The binder covers a largely helical surface of a helix-turn-helix protein from Bacteroidales, running from the target's N-terminus along its early helices to a loop farther down the chain.

Target sequence: MKTNRIMDDIRSTISPEMKLQMELSVAIANRIYDILEEKGMSQKDFARLMGKTETEVSRWLSGTHNLTMATICKISAALNADVVKVADRELEPACV

Starting design, an 84-residue minibinder: MSEREELEELASIILMGARSRGSSRESREKAAARLKKIRELLRERGLMSDEAFAKLVTNAQRDNRSPKDAIKAIVKLIEESAAQ

Folding the sequences together gives this model.
Amino acid sequence: MKTNRIMDDIRSTISPEMKLQMELSVAIANRIYDILEEKGMSQKDFARLMGKTETEVSRWLSGTHNLTMATICKISAALNADVVKVADRELEPACV
Amino acid sequence: MSEREELEELASIILMGARSRGSSRESREKAAARLKKIRELLRERGLMSDEAFAKLVTNAQRDNRSPKDAIKAIVKLIEESAAQ
């Protein structure tokens, strides 16, 4: 059985940084979906809130769009919820 | 890595390729080439026909669900096709 070779061949076409970017893009989209669900908002409601078309919002939520930091912050502010945080610096507690 | 985790990784790559509309021309071309390679590998292994793969990609393009749910749907379709 050659299952491992299939994934090995496919993985060779994806750089490590591209893989991380894909994972981050998916995570951001999923987080926004979770916030909308918690607030009972549809994508149509979200588009109206952001002053965008449903098509533009759908692209943001696709998991493949490279959202700018400015756009992420606008979304977070409009939804009053954290979308992205910088990783903790617990290994170096410099503020102590 | 388990077979399930590899299948989810494959589904994620398929989803990224299917939903690459907002990317640059170069990125879209690379995504298309990767999807073609995946289609050929799945067909050669008897896991999915070209027609079923095309339908899977079209469904992923039109799917408005979260990436998490879309990935699960792709995994299920591949599993169902492989069981035939």

Every structure and outcome here is a computed view of the interface, and none comes from a laboratory measurement. Each round makes replacements in the binder and is compared with the working design, the best so far.

What does Arg19→Leu/Arg45→Tyr do in round 1?

Prediction: Binding is expected to be much weaker. Arg19, in the binder's first helix, hydrogen-bonds to target Ser62 and Thr64, while Arg45, in the second, rests on target Ile6. Leucine's side chain cannot hydrogen-bond, which may matter, but the variant has no reliable placement to inspect.

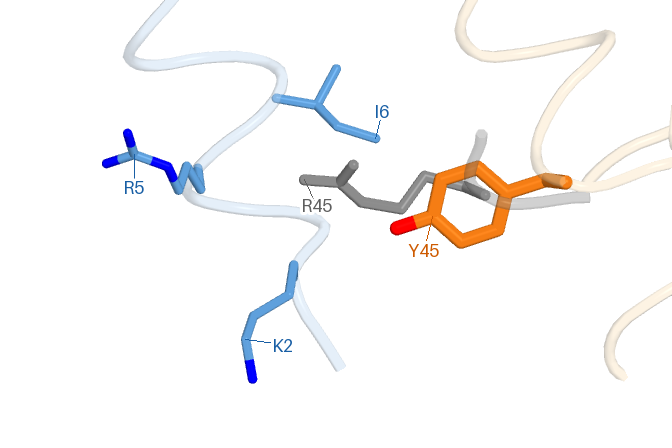
Arg45→Tyr, overlaid on the earlier pose near target Lys2, Arg5 and Ile6, with the old side chain gray, the new one orange and target residues blue. In every panel, a dashed line is a polar contact in that particular model; some don't hold up in repeat predictions, and the text doesn't count them.

How does Leu41→Asn/Arg45→Gln/Ser66→Phe fare in round 2?

Prediction: It ranks far lower, with an uncertain pose. Leu41, in the second helix, covers target Ile6 and Ile10, and loop residue Ser66 touches target Tyr33. Polar asparagine plausibly suits the two isoleucines poorly, though the other replacements may contribute.

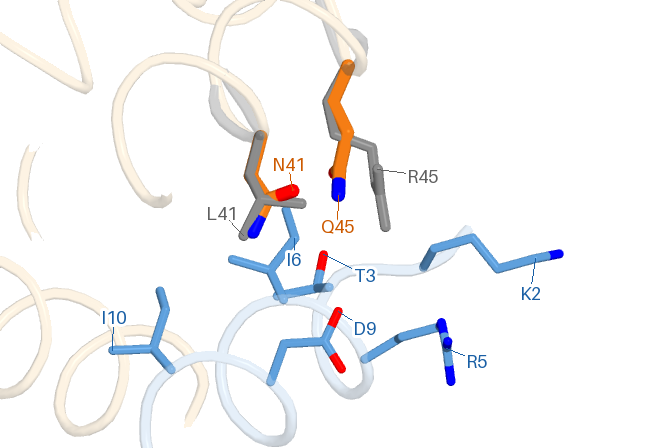
Arg45→Gln/Leu41→Asn, overlaid on the earlier pose near target Ile6, Asp9 and Ile10.

Round 3 tries Glu9→Ile/Arg34→Ile. What follows?

Prediction: The pair is expected to hurt, and the binder's position becomes unclear. Glu9, in the first helix, forms a salt bridge with target Arg11, and Arg34, in the second, hydrogen-bonds to target Thr13. Isoleucine's hydrocarbon side chain can supply neither interaction.

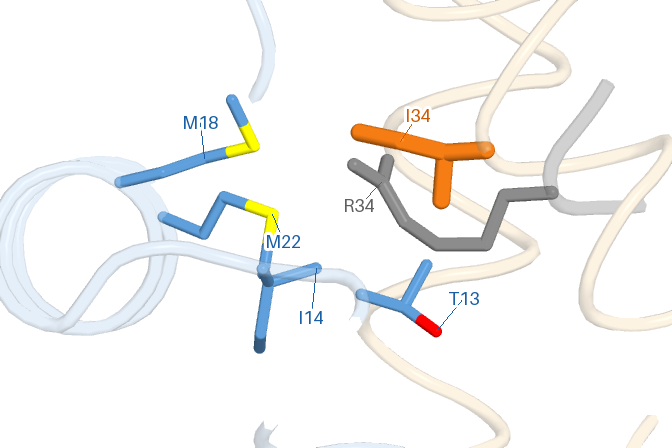
Arg34→Ile beside target Thr13, Ile14 and Met18.

What comes of Leu10→Tyr/Arg34→Trp in round 4?

Prediction: Modelled binding is far worse, without a dependable pose. Leu10, in the first helix, lies against target Met7, and Arg34 meets target Thr13 and Ile14. Bulky rings may fit these sites badly, and tryptophan is unlikely to reproduce arginine's hydrogen bonds.

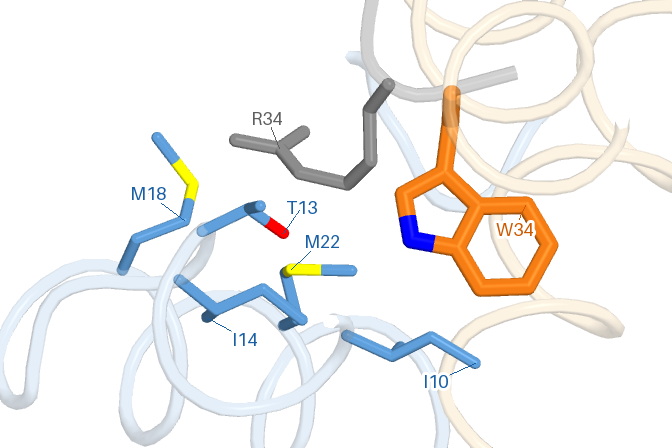
Arg34→Trp beside target Ile10, Thr13 and Ile14.

Where does Glu9→Asp/Ile38→Val/Pro67→Arg rank in round 5?

Prediction: Far lower, again with no trustworthy placement. Pro67, in the fourth helix, nestles among target Val26, Ala29, Asn30 and Tyr33, where a long, charged arginine may be awkward. The other replacements shorten side chains that reach target Arg11 and Ile10. The starting design remains the working design.

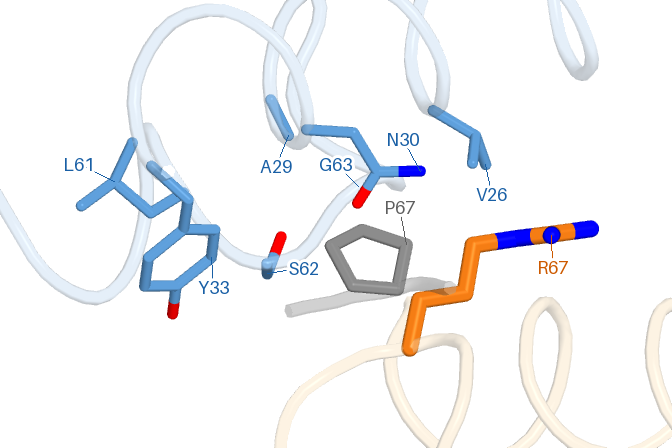
Pro67→Arg near target Val26, Ala29, Asn30 and Tyr33.

What is the effect of Glu6→Asn/Asn64→Lys/Ser66→Ala in round 6?

Prediction: Computed binding is much stronger, and all three carry forward. In the first helix, Asn6 trades glutamate's salt bridge with target Arg11 for hydrogen bonds to target Thr3, Asn4 and Arg11, still touching Met7. An amide both donates and accepts hydrogen bonds, which may suit this polar cluster. In the loop, Lys64 keeps a backbone bond to target Tyr33 but loses one to Gln43, and Ala66 stays against that tyrosine. The credit cannot be divided.

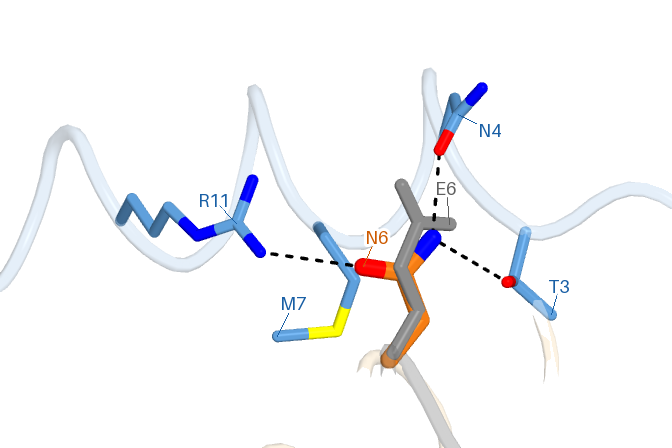
Glu6→Asn among target Thr3, Asn4, Met7 and Arg11.

How does round 7, Ser20→Gly/Arg45→His, compare?

Prediction: It ranks higher and becomes the working design. His45 rests on target Ile6 as arginine did, and loop residue Gly20 grazes target Thr64, where serine had no steady contact. Binder Arg21 now meets target Arg59 despite their like charges, and Pro67 regains target Val26. Glycine may let the loop settle, but the contacts offer no clear explanation.

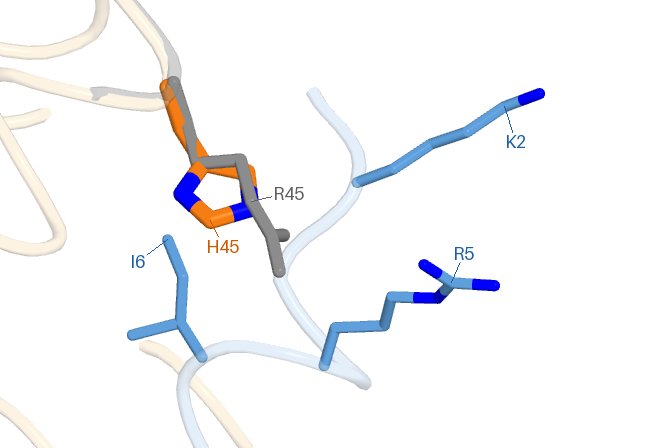
Arg45→His near target Lys2, Arg5 and Ile6.

What happens with Glu3→Phe/Lys37→Leu in round 8?

Prediction: The pair is predicted to destabilize the complex. Glu3, early in the first helix, touches the target's first three residues and hydrogen-bonds to its Thr3; phenylalanine merely leans on that threonine. In the second helix, Leu37 loses lysine's bond to the backbone of target Asp9 and only brushes the surface. Losing these polar links is a plausible cause.

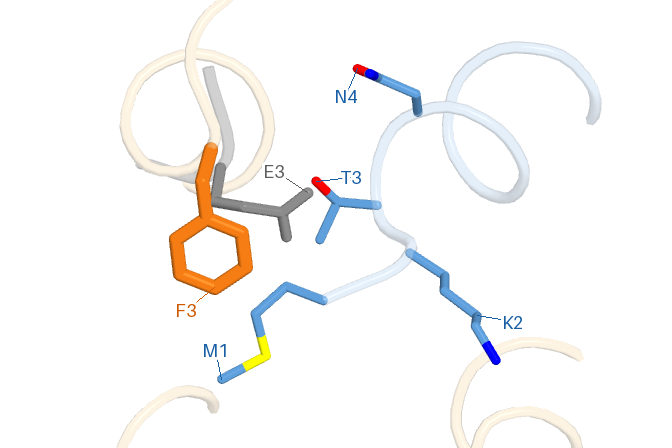
Glu3→Phe beside target Met1, Lys2, Thr3 and Asn4.

Round 9 brings Asn6→Glu/Arg21→Pro/Ala66→Ser. What results?

Prediction: Expected binding is much weaker. Glu6 restores the salt bridge with target Arg11 and bonds to the backbone of target Asn4, but both it and binder Glu3 lack hydrogen bonds to target Thr3. Pro21 gives up target Arg59, while Ser66 still touches target Tyr33. Two replacements reverse round 6, suggesting that Asn6 or Ala66 matters, although the proline complicates that inference.

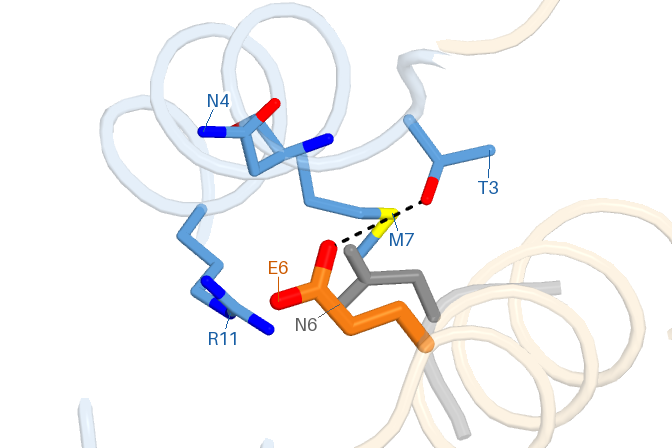
Asn6→Glu among target Thr3, Asn4, Met7 and Arg11.

How does Asn6→Leu/Glu9→Tyr/Arg21→Gln do in round 10?

Prediction: It ranks far lower. Leu6 lies against target Met7 and Ile10 without asparagine's hydrogen bonds. Tyr9 reaches target Ile10, Ile14 and Lys19 but forfeits the salt bridge to Arg11. Gln21 keeps contact with target Arg59 without the like charge. The added nonpolar contact apparently cannot repay the lost polar bonds.

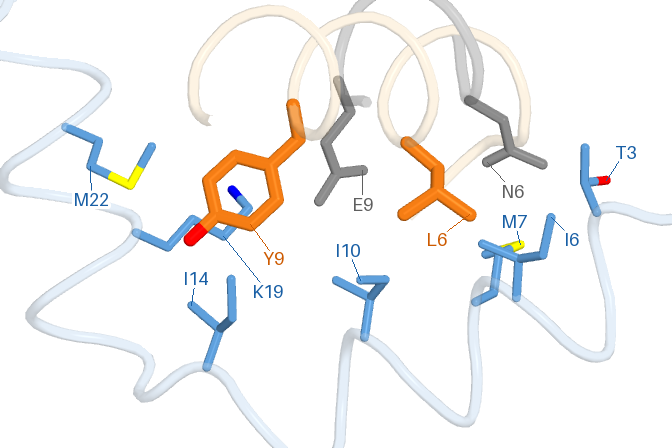
Asn6→Leu/Glu9→Tyr near target Met7, Ile10, Ile14 and Lys19.

What does Arg19→Leu/Leu42→Phe/Ala66→Trp yield in round 11?

Prediction: The variant is predicted to bind far worse. Trp66 spreads from target Tyr33 to Leu36, Gln43, Phe46 and Leu61, and Phe42, in the second helix, firms up a faint contact with target Ile6. However, Leu19 loses the bonds to target Ser62 and Thr64, and binder Arg34 loses those to target Thr13. The large rings may shift the binder away from its polar anchors.

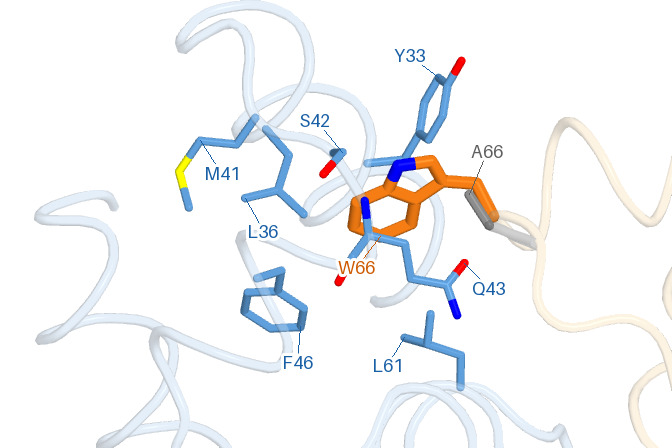
Ala66→Trp, with the old binder overlaid on the new pose, near target Tyr33, Leu36, Gln43 and Phe46.

What about Ser12→Phe/Leu15→Tyr/Met16→Val in round 12?

Prediction: These first-helix replacements are expected to help, and all join the working design. Where serine only skims target Val26, Phe12 covers target Met22, Glu23 and Val26. Tyr15 exchanges leucine's faint touch on target Thr64 for a hydrogen bond to the Ser62 backbone, a bond that binder Arg19 loses. Val16 retains target Met22 but releases Gly63 and Thr64. Better coverage of a mostly nonpolar patch may explain the gain.

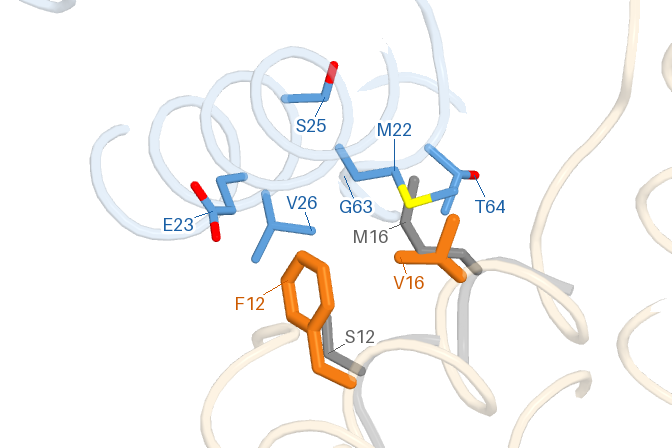
Met16→Val/Ser12→Phe beside target Met22, Glu23 and Val26.

How does Ser23→Glu/Lys37→Phe/Ile78→Val rank in round 13?

Prediction: About level, so the working design stays. Loop residue Glu23 adds a hydrogen bond to target Asn66, and Phe37 touches target Thr13 as well as Asp9. Position 78, in the fourth helix, has no steady contact either way. The additions bring no evident benefit, though lysine seems dispensable at 37.

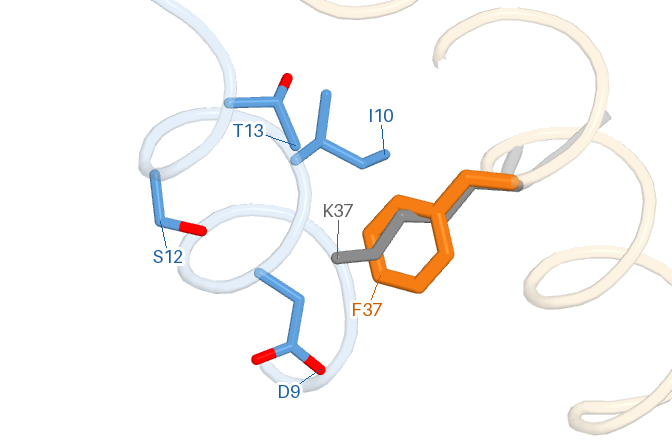
Lys37→Phe beside target Asp9, Ile10 and Thr13.

What does Met1→Pro/Ile78→Val do in round 14?

Prediction: Modelled binding is essentially unchanged, and neither is kept. Neither original residue holds the target steadily. At the binder's tip, Pro1 just grazes target Asn4 and Arg11, while Val78 gains no lasting contact.

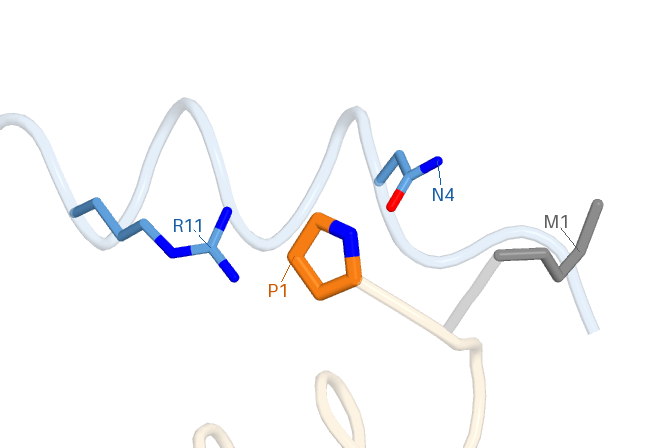
Met1→Pro, with the old binder overlaid on the new pose, near target Asn4 and Arg11.

Round 15 tests Glu9→Asp/Ala66→Val. How does it fare?

Prediction: It ranks lower. Asp9 preserves the salt bridges that glutamate now makes with target Arg11 and Lys19, and Val66 adds target Asn30 to Tyr33. Elsewhere, binder Lys64 loses its regained backbone bond to target Gln43, and Tyr15 no longer rests on target Ser62. A shorter acid or a branched loop residue may disturb the fit, but the contacts do not settle which.

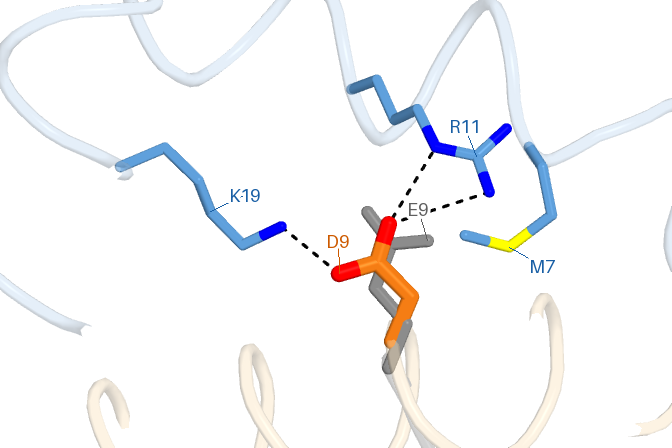
Glu9→Asp beside target Met7, Arg11 and Lys19.

What follows from Glu9→Tyr/Ala66→Phe/Lys68→Arg in round 16?

Prediction: Computed binding is much weaker. Tyr9 touches target Met7, Ile14 and Lys19 but forms neither salt bridge, and binder Asn6 loses its bond to target Arg11. Phe66 extends to target Glu37. In the fourth helix, Arg68 preserves lysine's backbone bond to target Asn30 and salt bridge to Asp34, so positions 9 and 66 are likelier causes.

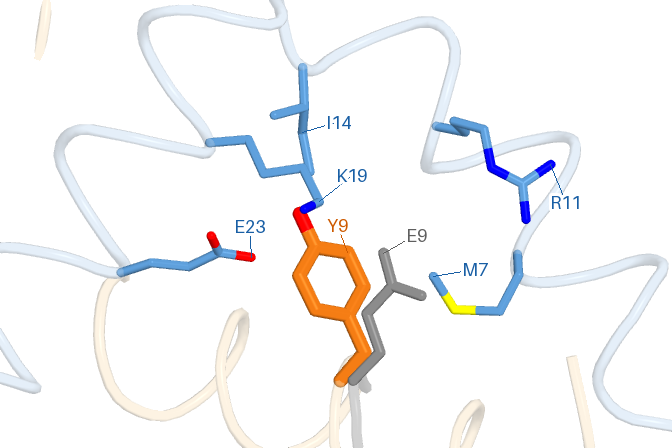
Glu9→Tyr near target Met7, Arg11, Ile14 and Lys19.

What does Ala11→Gly/Ser23→Glu change in round 17?

Prediction: The rank holds about steady, and neither is kept. Position 11, in the first helix, has no lasting target contact before or after. Glu23 only brushes target Asn66, suggesting that its bond in round 13 is marginal.

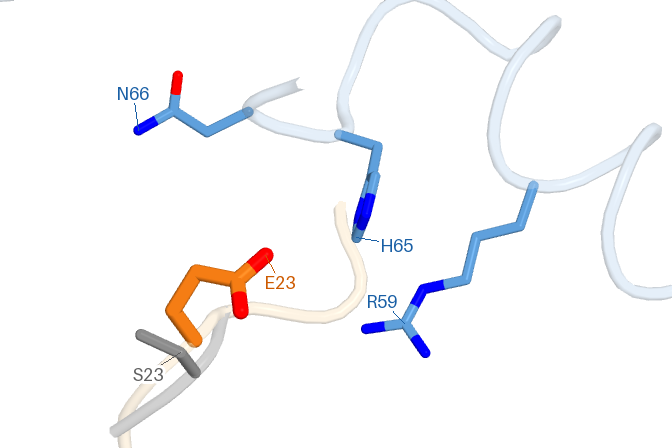
Ser23→Glu near target Arg59, His65 and Asn66.

The best design overall comes from round 12 and includes the replacements from rounds 6 and 7. It ranks far above the start, with a confidently predicted interface.

Final design: MSERENLEELAFIIYVGARGRGSSRESREKAAARLKKIRELLREHGLMSDEAFAKLVTNAQRDKRAPKDAIKAIVKLIEESAAQ

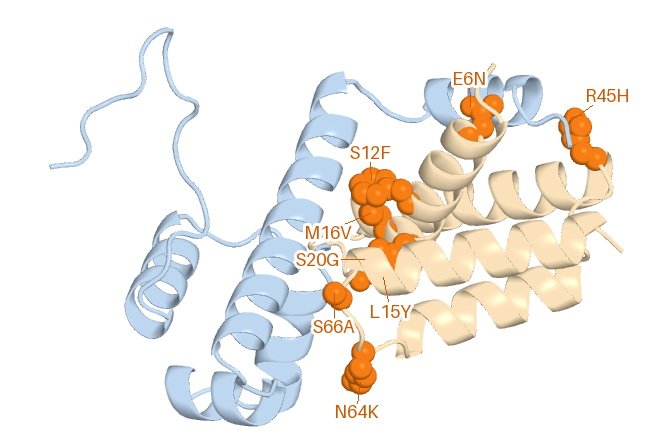
The final complex, with the target pale blue, the binder pale orange and side chains that differ from the start as orange spheres.

Because every round combines replacements, individual preferences remain inferences. Near the target's N-terminus, the predictions favor polar partners: binder Glu3 for target Thr3, Asn6 for target Thr3, Asn4 and Arg11, and Glu9 for target Arg11 and Lys19. They favor keeping aliphatic Leu10, Ile13, Ile38 and Leu41 over target Ile6, Met7, Ile10 and Ile14, with Arg34 bonding to target Thr13.

Farther along, they favor aromatic Phe12 and compact Val16 against target Met22, and hydrogen-bonding Tyr15 and Arg19 at target Ser62 and Thr64. Around target Asn30 and Tyr33, they favor small Ala66 and Pro67, followed by a positive residue at 68 facing target Asp34. They weigh against hydrophobic replacements at binder positions 3, 6, 9, 19 and 34, and against anything larger than alanine at 66, even when it touches more of the target.